# Fitting a minibinder to a ricin B lectin domain

The target is a ricin B lectin domain-containing protein from Rhizoctonia solani, possibly just one domain of it.

Target sequence: MSLKPGIYELQNVENQQWAGVGGVPAMDPPPPVNLKGVPDIMKANFRFVHQVGDYYHILIPGMDKSEIRSQDDTVKVIPFSSRQTWIVKSVEKDSYYIKDPESGGYWTLVESTDPWGTQIRLEPTTRSLSQVWKFSISLGPVVQISDA

The binder is a helical minibinder of 73 residues.

Starting sequence: DEDEDEDEDEDEKESKKKRRKRLKKILEEIEEQLKKYEEALKKADDGEDAQKYLWGIEILRYQKNKAKQVLSQ

Predicted starting complex, target first:
Amino acid sequence: MSLKPGIYELQNVENQQWAGVGGVPAMDPPPPVNLKGVPDIMKANFRFVHQVGDYYHILIPGMDKSEIRSQDDTVKVIPFSSRQTWIVKSVEKDSYYIKDPESGGYWTLVESTDPWGTQIRLEPTTRSLSQVWKFSISLGPVVQISDA
Amino acid sequence: DEDEDEDEDEDEKESKKKRRKRLKKILEEIEEQLKKYEEALKKADDGEDAQKYLWGIEILRYQKNKAKQVLSQ
């Protein structure tokens, strides 16, 4: 049940928040930005590019200068960095774990009061639904202006 | 016995109102930071520094668009 390559929206199974791009800290120059759990309308699209086995590159369409990487036991959007490979392991139909092969940490949603959403941390397996992500195929933007 | 519904409606309305206020404040902070990065971009002498500010501007615009979509609802 390996994930078909494509563009997906990721919803955390425990609290129904979506993976999205966090706010830019007010720093000069801008630092790496956290990936966070966010409400539905702020969710990001993620392109999963299959490599080999259960290994994937994960990209955010519209952020070509940045890579999704592990840093400090969190998942960050980091500029001018090398591309990281992630393990995407099936849990059940359309649900997966996402694991950092180097640290062994899983994308885990951790509660926060930040209005941009909760932190996504890399934690050892806890068998918690906070580490399970439901993948929904993104059909991409509807080209409604072409109907005119 | 309808107190539960009334409390739920008021709680939901207050939560949405607080969320919108926080989002408007965050949007103001994004606009302020965009202004700072755009000014820094004008002062950047080489391509490496300019690209860092361009990247920040693009991410801030991404976040701005998301925040505006929420507020338009």

The site on the target is mostly loop. It includes a proline-rich stretch from Val24 to Pro32, a short helix bearing Ile41 and Met42, and the surface around Met63, Lys65 and Phe80. Every structure and binding effect described here is a computed prediction, not a measurement.

All swaps are in the binder. Each mutant is built on and compared with the template, the best design so far.

## The proline-rich loop and its flanks

Is the mutant with tyrosine 37 to phenylalanine and glutamine 51 to arginine better, worse or the same as the template?

Result: About the same, by prediction, so the template stays. The binder's Tyr37 rests on the target's Val24 and Pro30 and hydrogen-bonds to the backbone of Met27, while the binder's Gln51 lies against the target's Phe80. Phenylalanine lacks the hydroxyl for that bond, but the mutant cannot be placed reliably, so its contacts are unknown.

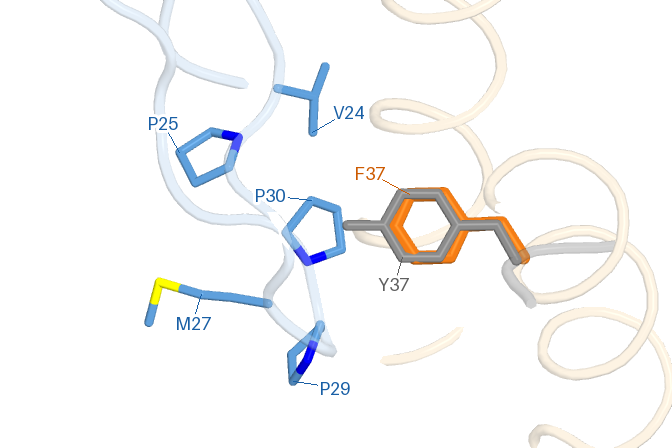
Tyrosine 37 to phenylalanine near the target's Val24, Met27 and Pro30, with the old side chain gray, the new one orange and target residues blue. Here and below, any dashes link polar atoms that lie close in one sampled model; a bond that most other predictions lack is treated as absent in the text.

How would binding shift with glutamine 51 to phenylalanine and tryptophan 55 to leucine?

Result: It is predicted to weaken, and both swaps are dropped. The binder's Trp55 spreads across the target's Pro30, Pro31, Pro32, Val77 and Pro79 and hydrogen-bonds to Ser66. Flat aromatic rings stack well on prolines, and leucine offers neither that face nor a hydrogen-bond donor. This could explain the loss, but the mutant's pose is uncertain and position 51 may share the blame.

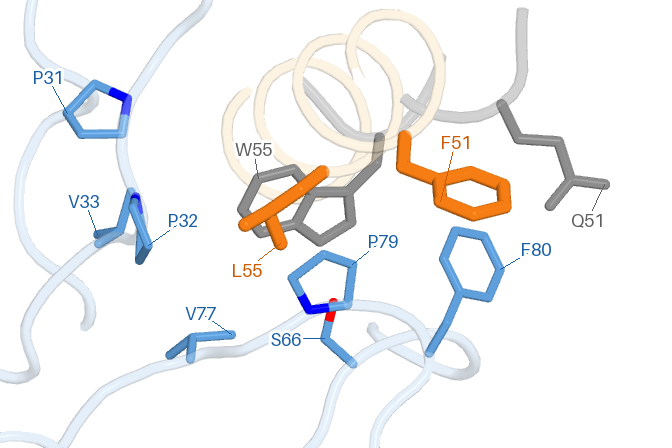
Tryptophan 55 to leucine and glutamine 51 to phenylalanine, with the target's Pro31, Ser66, Pro79 and Phe80.

Would isoleucine 26 to valine with valine 70 to leucine count as affinity maturation?

Result: No, predicted affinity stays about flat, and neither swap is kept. The binder's Ile26 has no steady target contact here, and its Val70 touches the target's Ile41. Both positions remain hydrophobic, which may be why little changes, though there is no trustworthy pose to check.

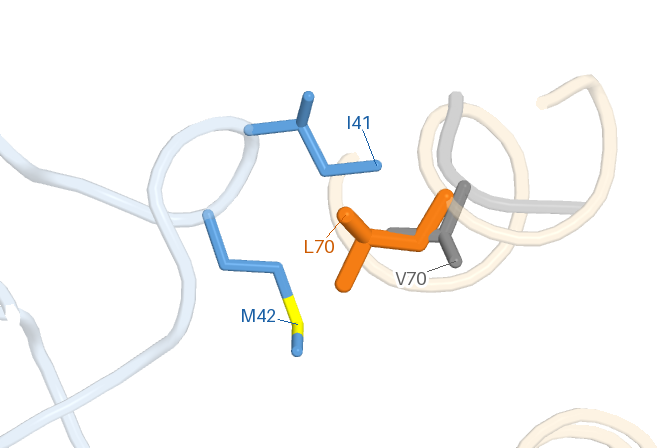
Valine 70 to leucine, laid onto the earlier design's pose, beside the target's Ile41 and Met42.

Which binds more tightly, the template or the mutant with lysine 36 to tyrosine and lysine 43 to glutamate?

Result: The mutant is predicted to, and it becomes the template. Neither lysine has a lasting contact with the target. The binder's new Tyr36 lies against the target's Asp28 and hydrogen-bonds to it, while the binder's Glu43 stays out of contact. The ring may help by extending the interface, but the charge reversal could also matter, and the two are not tested apart.

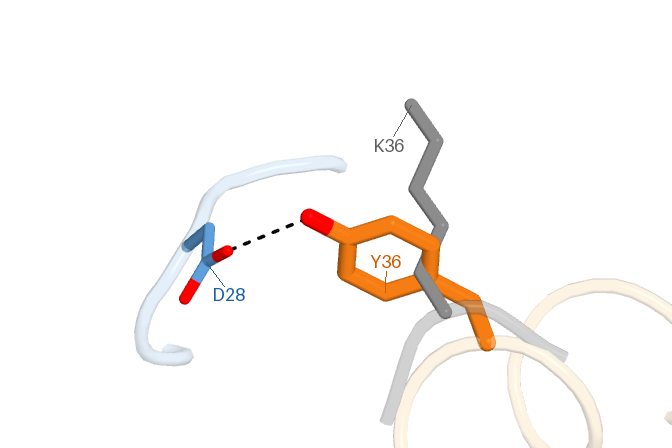
Lysine 36 to tyrosine beside the target's Asp28.

## Around the target's Val24 and Met42

Do isoleucine 59 to valine and glutamine 63 to leucine leave the binder better, worse or the same?

Result: The same, roughly, in the prediction, and the template stands. The binder's Val59 keeps the isoleucine's contacts with the target's Val24 and Met63 and adds Val33. The binder's Gln63 hydrogen-bonds to the backbone of the target's Val21 and Gly22, whereas leucine only grazes them. Those bonds seem dispensable, unless the valine compensates.

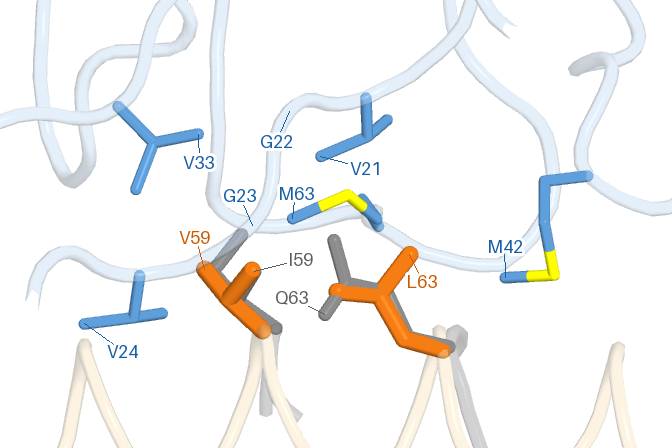
Isoleucine 59 to valine and glutamine 63 to leucine, with the target's Val21, Gly22, Val24 and Met63.

What happens to binding with isoleucine 59 to valine alone?

Result: It is not expected to shift, and the swap is set aside. Valine is one carbon smaller yet still reaches the target's Val24 and Met63, so either branched side chain appears to serve. This also suggests that the valine hides no large cost of Leu63 in the previous mutant.

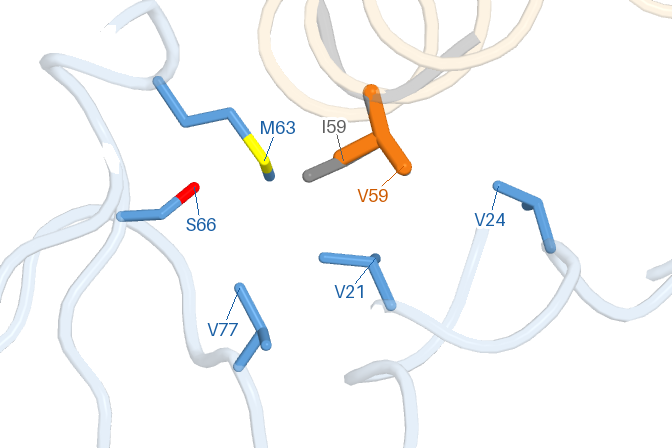
Isoleucine 59 to valine near the target's Val24 and Met63.

Is isoleucine 26 to phenylalanine an affinity-maturing swap?

Result: No, computed affinity holds about level, so the isoleucine remains. In this template the binder's Ile26 leans on the target's Trp116, whereas phenylalanine leans on Met42. Trading one hydrophobic partner for another plausibly brings no net gain.

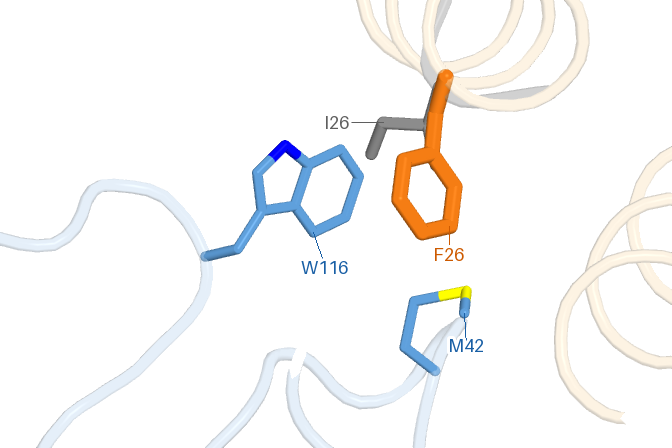
Isoleucine 26 to phenylalanine with the target's Met42 and Trp116.

Between the template and the glutamine 33 to asparagine mutant, which binds more tightly?

Result: Neither; the predictions look equivalent, and the template is retained. Both amides hydrogen-bond to the backbone of the target's Val24. Nearby, the binder's Tyr36 moves from the target's Asp28 to Ala26 and Met27. The binder's Tyr37 gains contact with the target's Pro25, and its Tyr53 loses Pro29. Tyr36 apparently has more than one acceptable place on this loop.

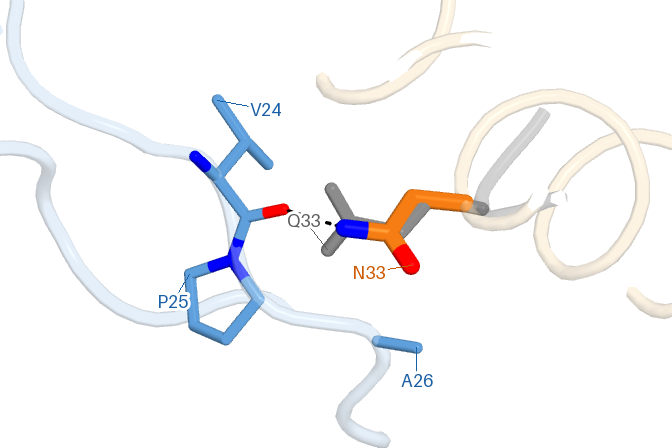
Glutamine 33 to asparagine beside the target's Val24, Pro25 and Ala26.

## Across the target's Asp28, Pro30 and Lys65

Is the mutant with glycine 56 to tryptophan and isoleucine 59 to valine better, worse or the same?

Result: Worse, by prediction, and it is discarded. Val59 alone is neutral on this template, which points to the tryptophan. The binder's Gly56 just brushes the target's Pro30, and a bulky ring there probably crowds the loop. Without a reliable pose, that remains an inference.

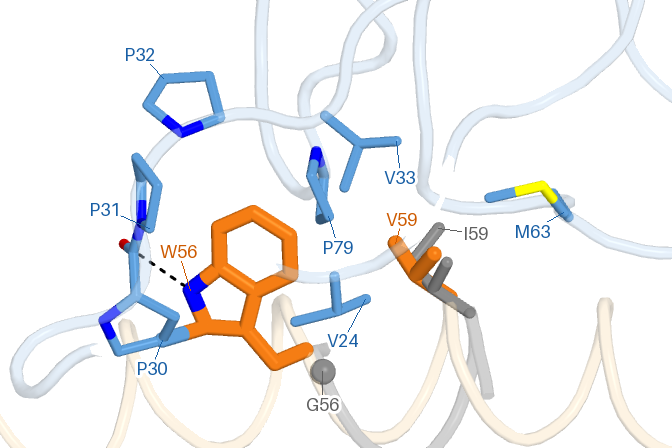
Glycine 56 to tryptophan and isoleucine 59 to valine, with the target's Val24, Pro30 and Met63.

How would binding respond to tyrosine 37 to leucine, tyrosine 53 to lysine, glycine 56 to leucine and glutamine 63 to isoleucine?

Result: It is predicted to weaken sharply, and nothing is carried forward. The binder's Tyr37 and Tyr53 both cover the target's Pro30, with Tyr37 hydrogen-bonding to the loop backbone and Tyr53 to the target's Asp28. The mutant removes both rings, adds bulk at position 56 and gives up the amide at 63. No dependable pose emerges, and no single swap can be blamed.

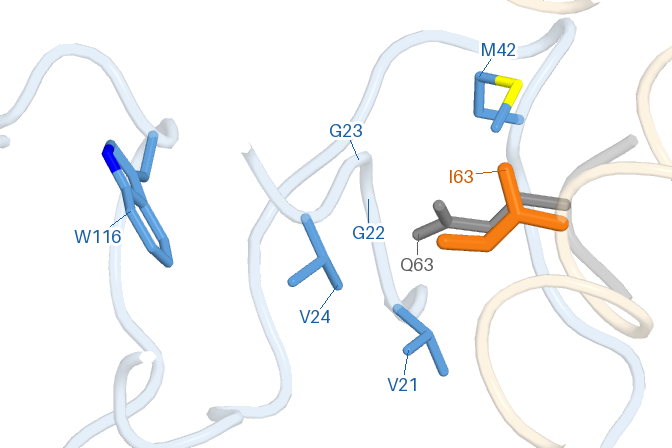
Glutamine 63 to isoleucine near the target's Val21, Gly22, Met42 and Trp116.

Would glutamine 33 to serine, tyrosine 36 to leucine, glutamine 51 to phenylalanine and glutamate 58 to glutamine together mature affinity?

Result: No, they erode predicted affinity, so the template is unchanged. Serine may be too short to reach the backbone of the target's Val24, and leucine cannot hydrogen-bond to Asp28. The binder's Glu58 only skims the target's Lys65 here, but glutamine removes the complementary charge. Phe51, replacing the binder's contact with the target's Phe80, appears in a second weaker mutant, again with other swaps. The pose is too uncertain to separate these causes.

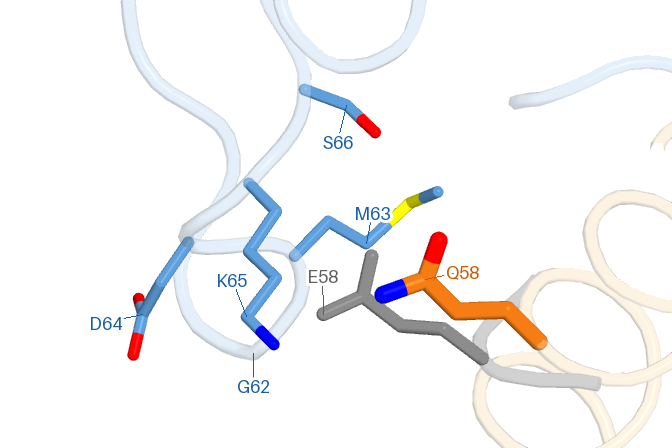
Glutamate 58 to glutamine near the target's Met63, Asp64 and Lys65.

Which is the tighter binder, the lysine 52 to leucine mutant or the template?

Result: The mutant, by prediction, and it takes over as template. The binder's Lys52 touches the target's Pro29, and leucine keeps that contact while reaching Pro79 too. Proline rings offer a lysine no opposite charge, so a nonpolar side chain probably suits this spot better.

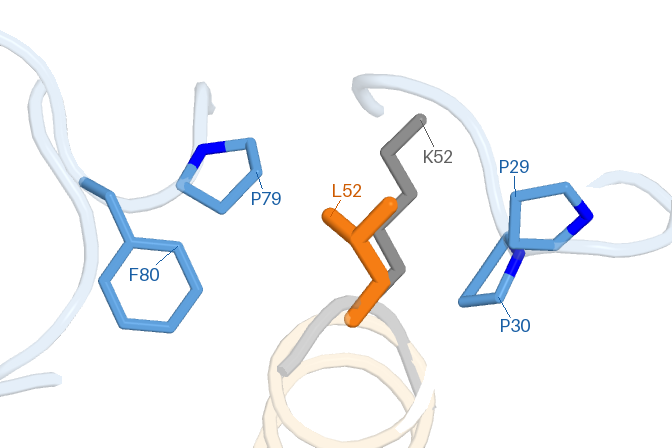
Lysine 52 to leucine with the target's Pro29, Pro30, Pro79 and Phe80.

Does tyrosine 53 to alanine make binding better, worse or no different?

Result: Far worse, in the prediction, so the tyrosine stays. The binder's Tyr53 lies over the target's Asp28, Pro29 and Pro30 and hydrogen-bonds to Asp28. Alanine removes ring and hydroxyl together, and the mutant has no convincing pose. This lone swap shows that the side chain matters, though not which part of it.

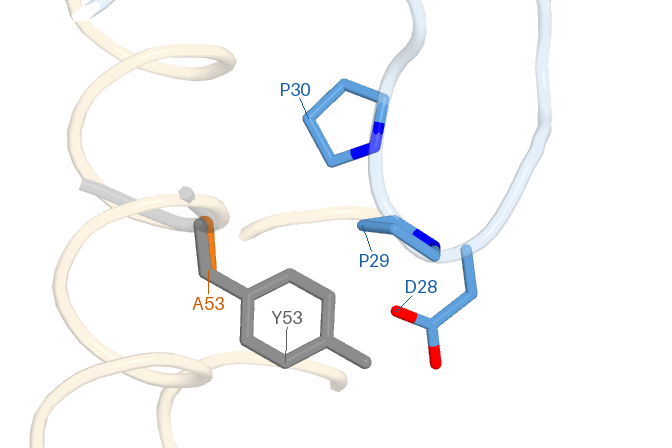
Tyrosine 53 to alanine beside the target's Asp28, Pro29 and Pro30.

## The target's Ile41 and Trp116 patch and its neighbors

How would binding shift with leucine 23 to alanine and glutamine 33 to asparagine?

Result: It is predicted to strengthen, and the mutant is the new template. The binder's Ala23 nearly loses the leucine's contact with the target's Ile41, while Asn33 keeps the bond to the target's Val24 backbone. The binder's Arg19 gains a salt bridge to the target's Asp40, its Arg22 meets Ile41, and its Ile26 meets Met42. Meanwhile the binder's Tyr36 and Leu52 let go of the target's Asp28 and Pro29, respectively.

Asn33 alone is neutral on an earlier template, so the smaller Ala23 may be letting the first helix settle differently, but it is never tested by itself.

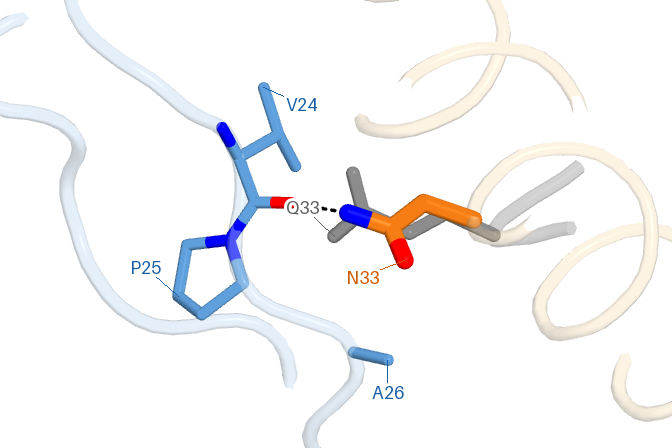
Glutamine 33 to asparagine with the target's Val24, Pro25 and Ala26.

Is affinity matured by arginine 22 to methionine, isoleucine 26 to phenylalanine, isoleucine 59 to valine and valine 70 to alanine?

Result: Yes, predicted affinity rises, and all four swaps enter the template. The binder's Met22 keeps the arginine's contacts with the target's Pro39 and Ile41, without the charge. The binder's Phe26 adds those same partners to the target's Met42 and Trp116. Its Ala70 still touches the target's Ile41, and its Val59 holds Val24 and Met63 but loses Val33.

Fuller nonpolar coverage of this patch is a plausible reason. Phe26 and Val59 are each neutral alone on an earlier template, so the credit belongs to the set.

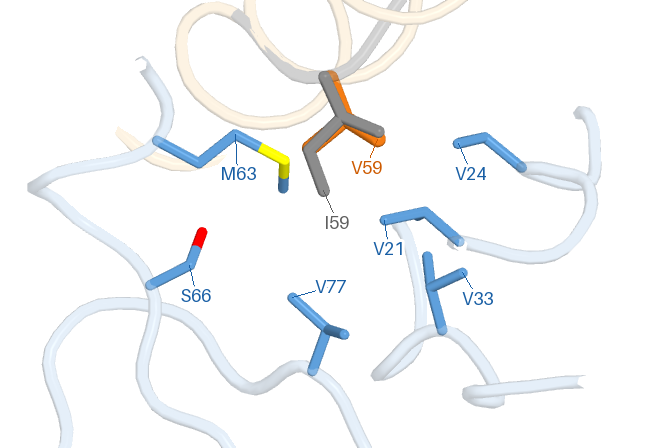
Isoleucine 59 to valine with the target's Val24, Val33 and Met63.

Which binds more tightly, the template or the mutant with tyrosine 53 to phenylalanine and glutamine 63 to leucine?

Result: Neither is predicted to lead, and the template is kept. The binder's Phe53 loses the hydrogen bond to the target's Asp28 but still covers Asp28 and Pro30. Given the alanine result, the ring seems to matter more than the hydroxyl. The binder's Leu63 gives up the backbone bonds and the target's Trp116, resting instead on Val21 and Met42, where nonpolar contact may make up the difference.

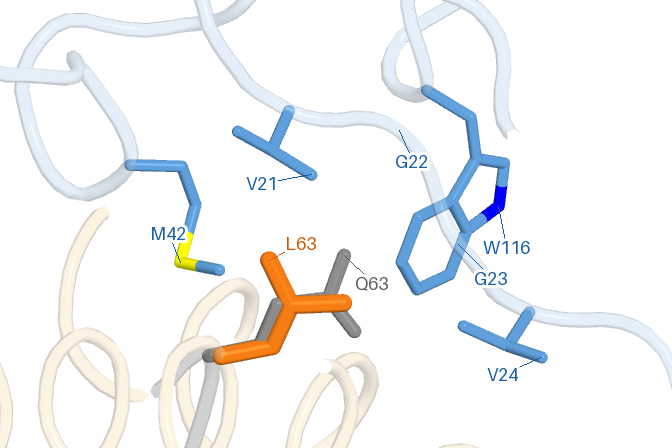
Glutamine 63 to leucine near the target's Val21, Gly22, Met42 and Trp116.

## The whole interface

The best design is the current template. It is predicted to bind far better than the start, with a confidently modelled interface. Its changes are Met22, Ala23, Phe26, Asn33, Tyr36, Glu43, Leu52, Val59 and Ala70.

Final sequence: DEDEDEDEDEDEKESKKKRRKMAKKFLEEIEENLKYYEEALKEADDGEDAQLYLWGIEVLRYQKNKAKQALSQ

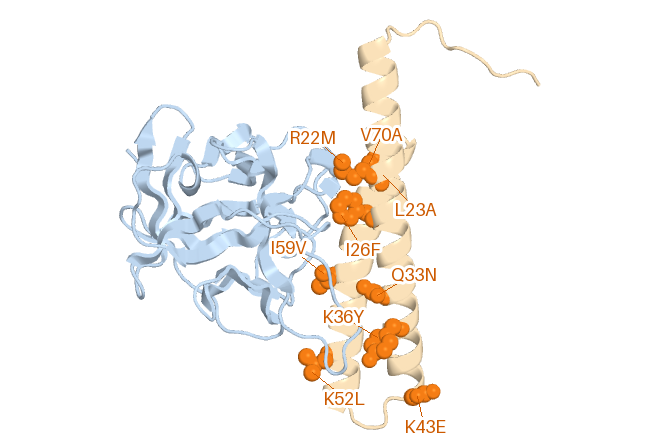
The final complex, with the target pale blue, the binder pale orange and side chains that differ from the start as orange spheres.

The predictions favor aromatic rings against the target's proline-rich loop. Binder position 53 has the clearest need for one, either tyrosine or phenylalanine. The binder's Trp55 and Tyr37 make broad contacts here, and Tyr36 covers the edge, though none is tested alone. Leucine is preferred to lysine at binder position 52, beside the target's Pro79.

Over the target's Pro39, Ile41, Met42 and Trp116, the predictions favor the binder's nonpolar Met22 and Phe26, combined with small residues at 23 and 70, and Arg19 pairing with the target's Asp40. Near the target's Val24, binder position 33 accepts either amide, 59 takes isoleucine or valine, and 63 tolerates glutamine or leucine.

The swaps to avoid, by these predictions, are removing the ring at binder position 53 and adding bulk at Gly56. Leucine at 55 and phenylalanine at 51 also warrant caution, since they appear only in mutants predicted to be weaker.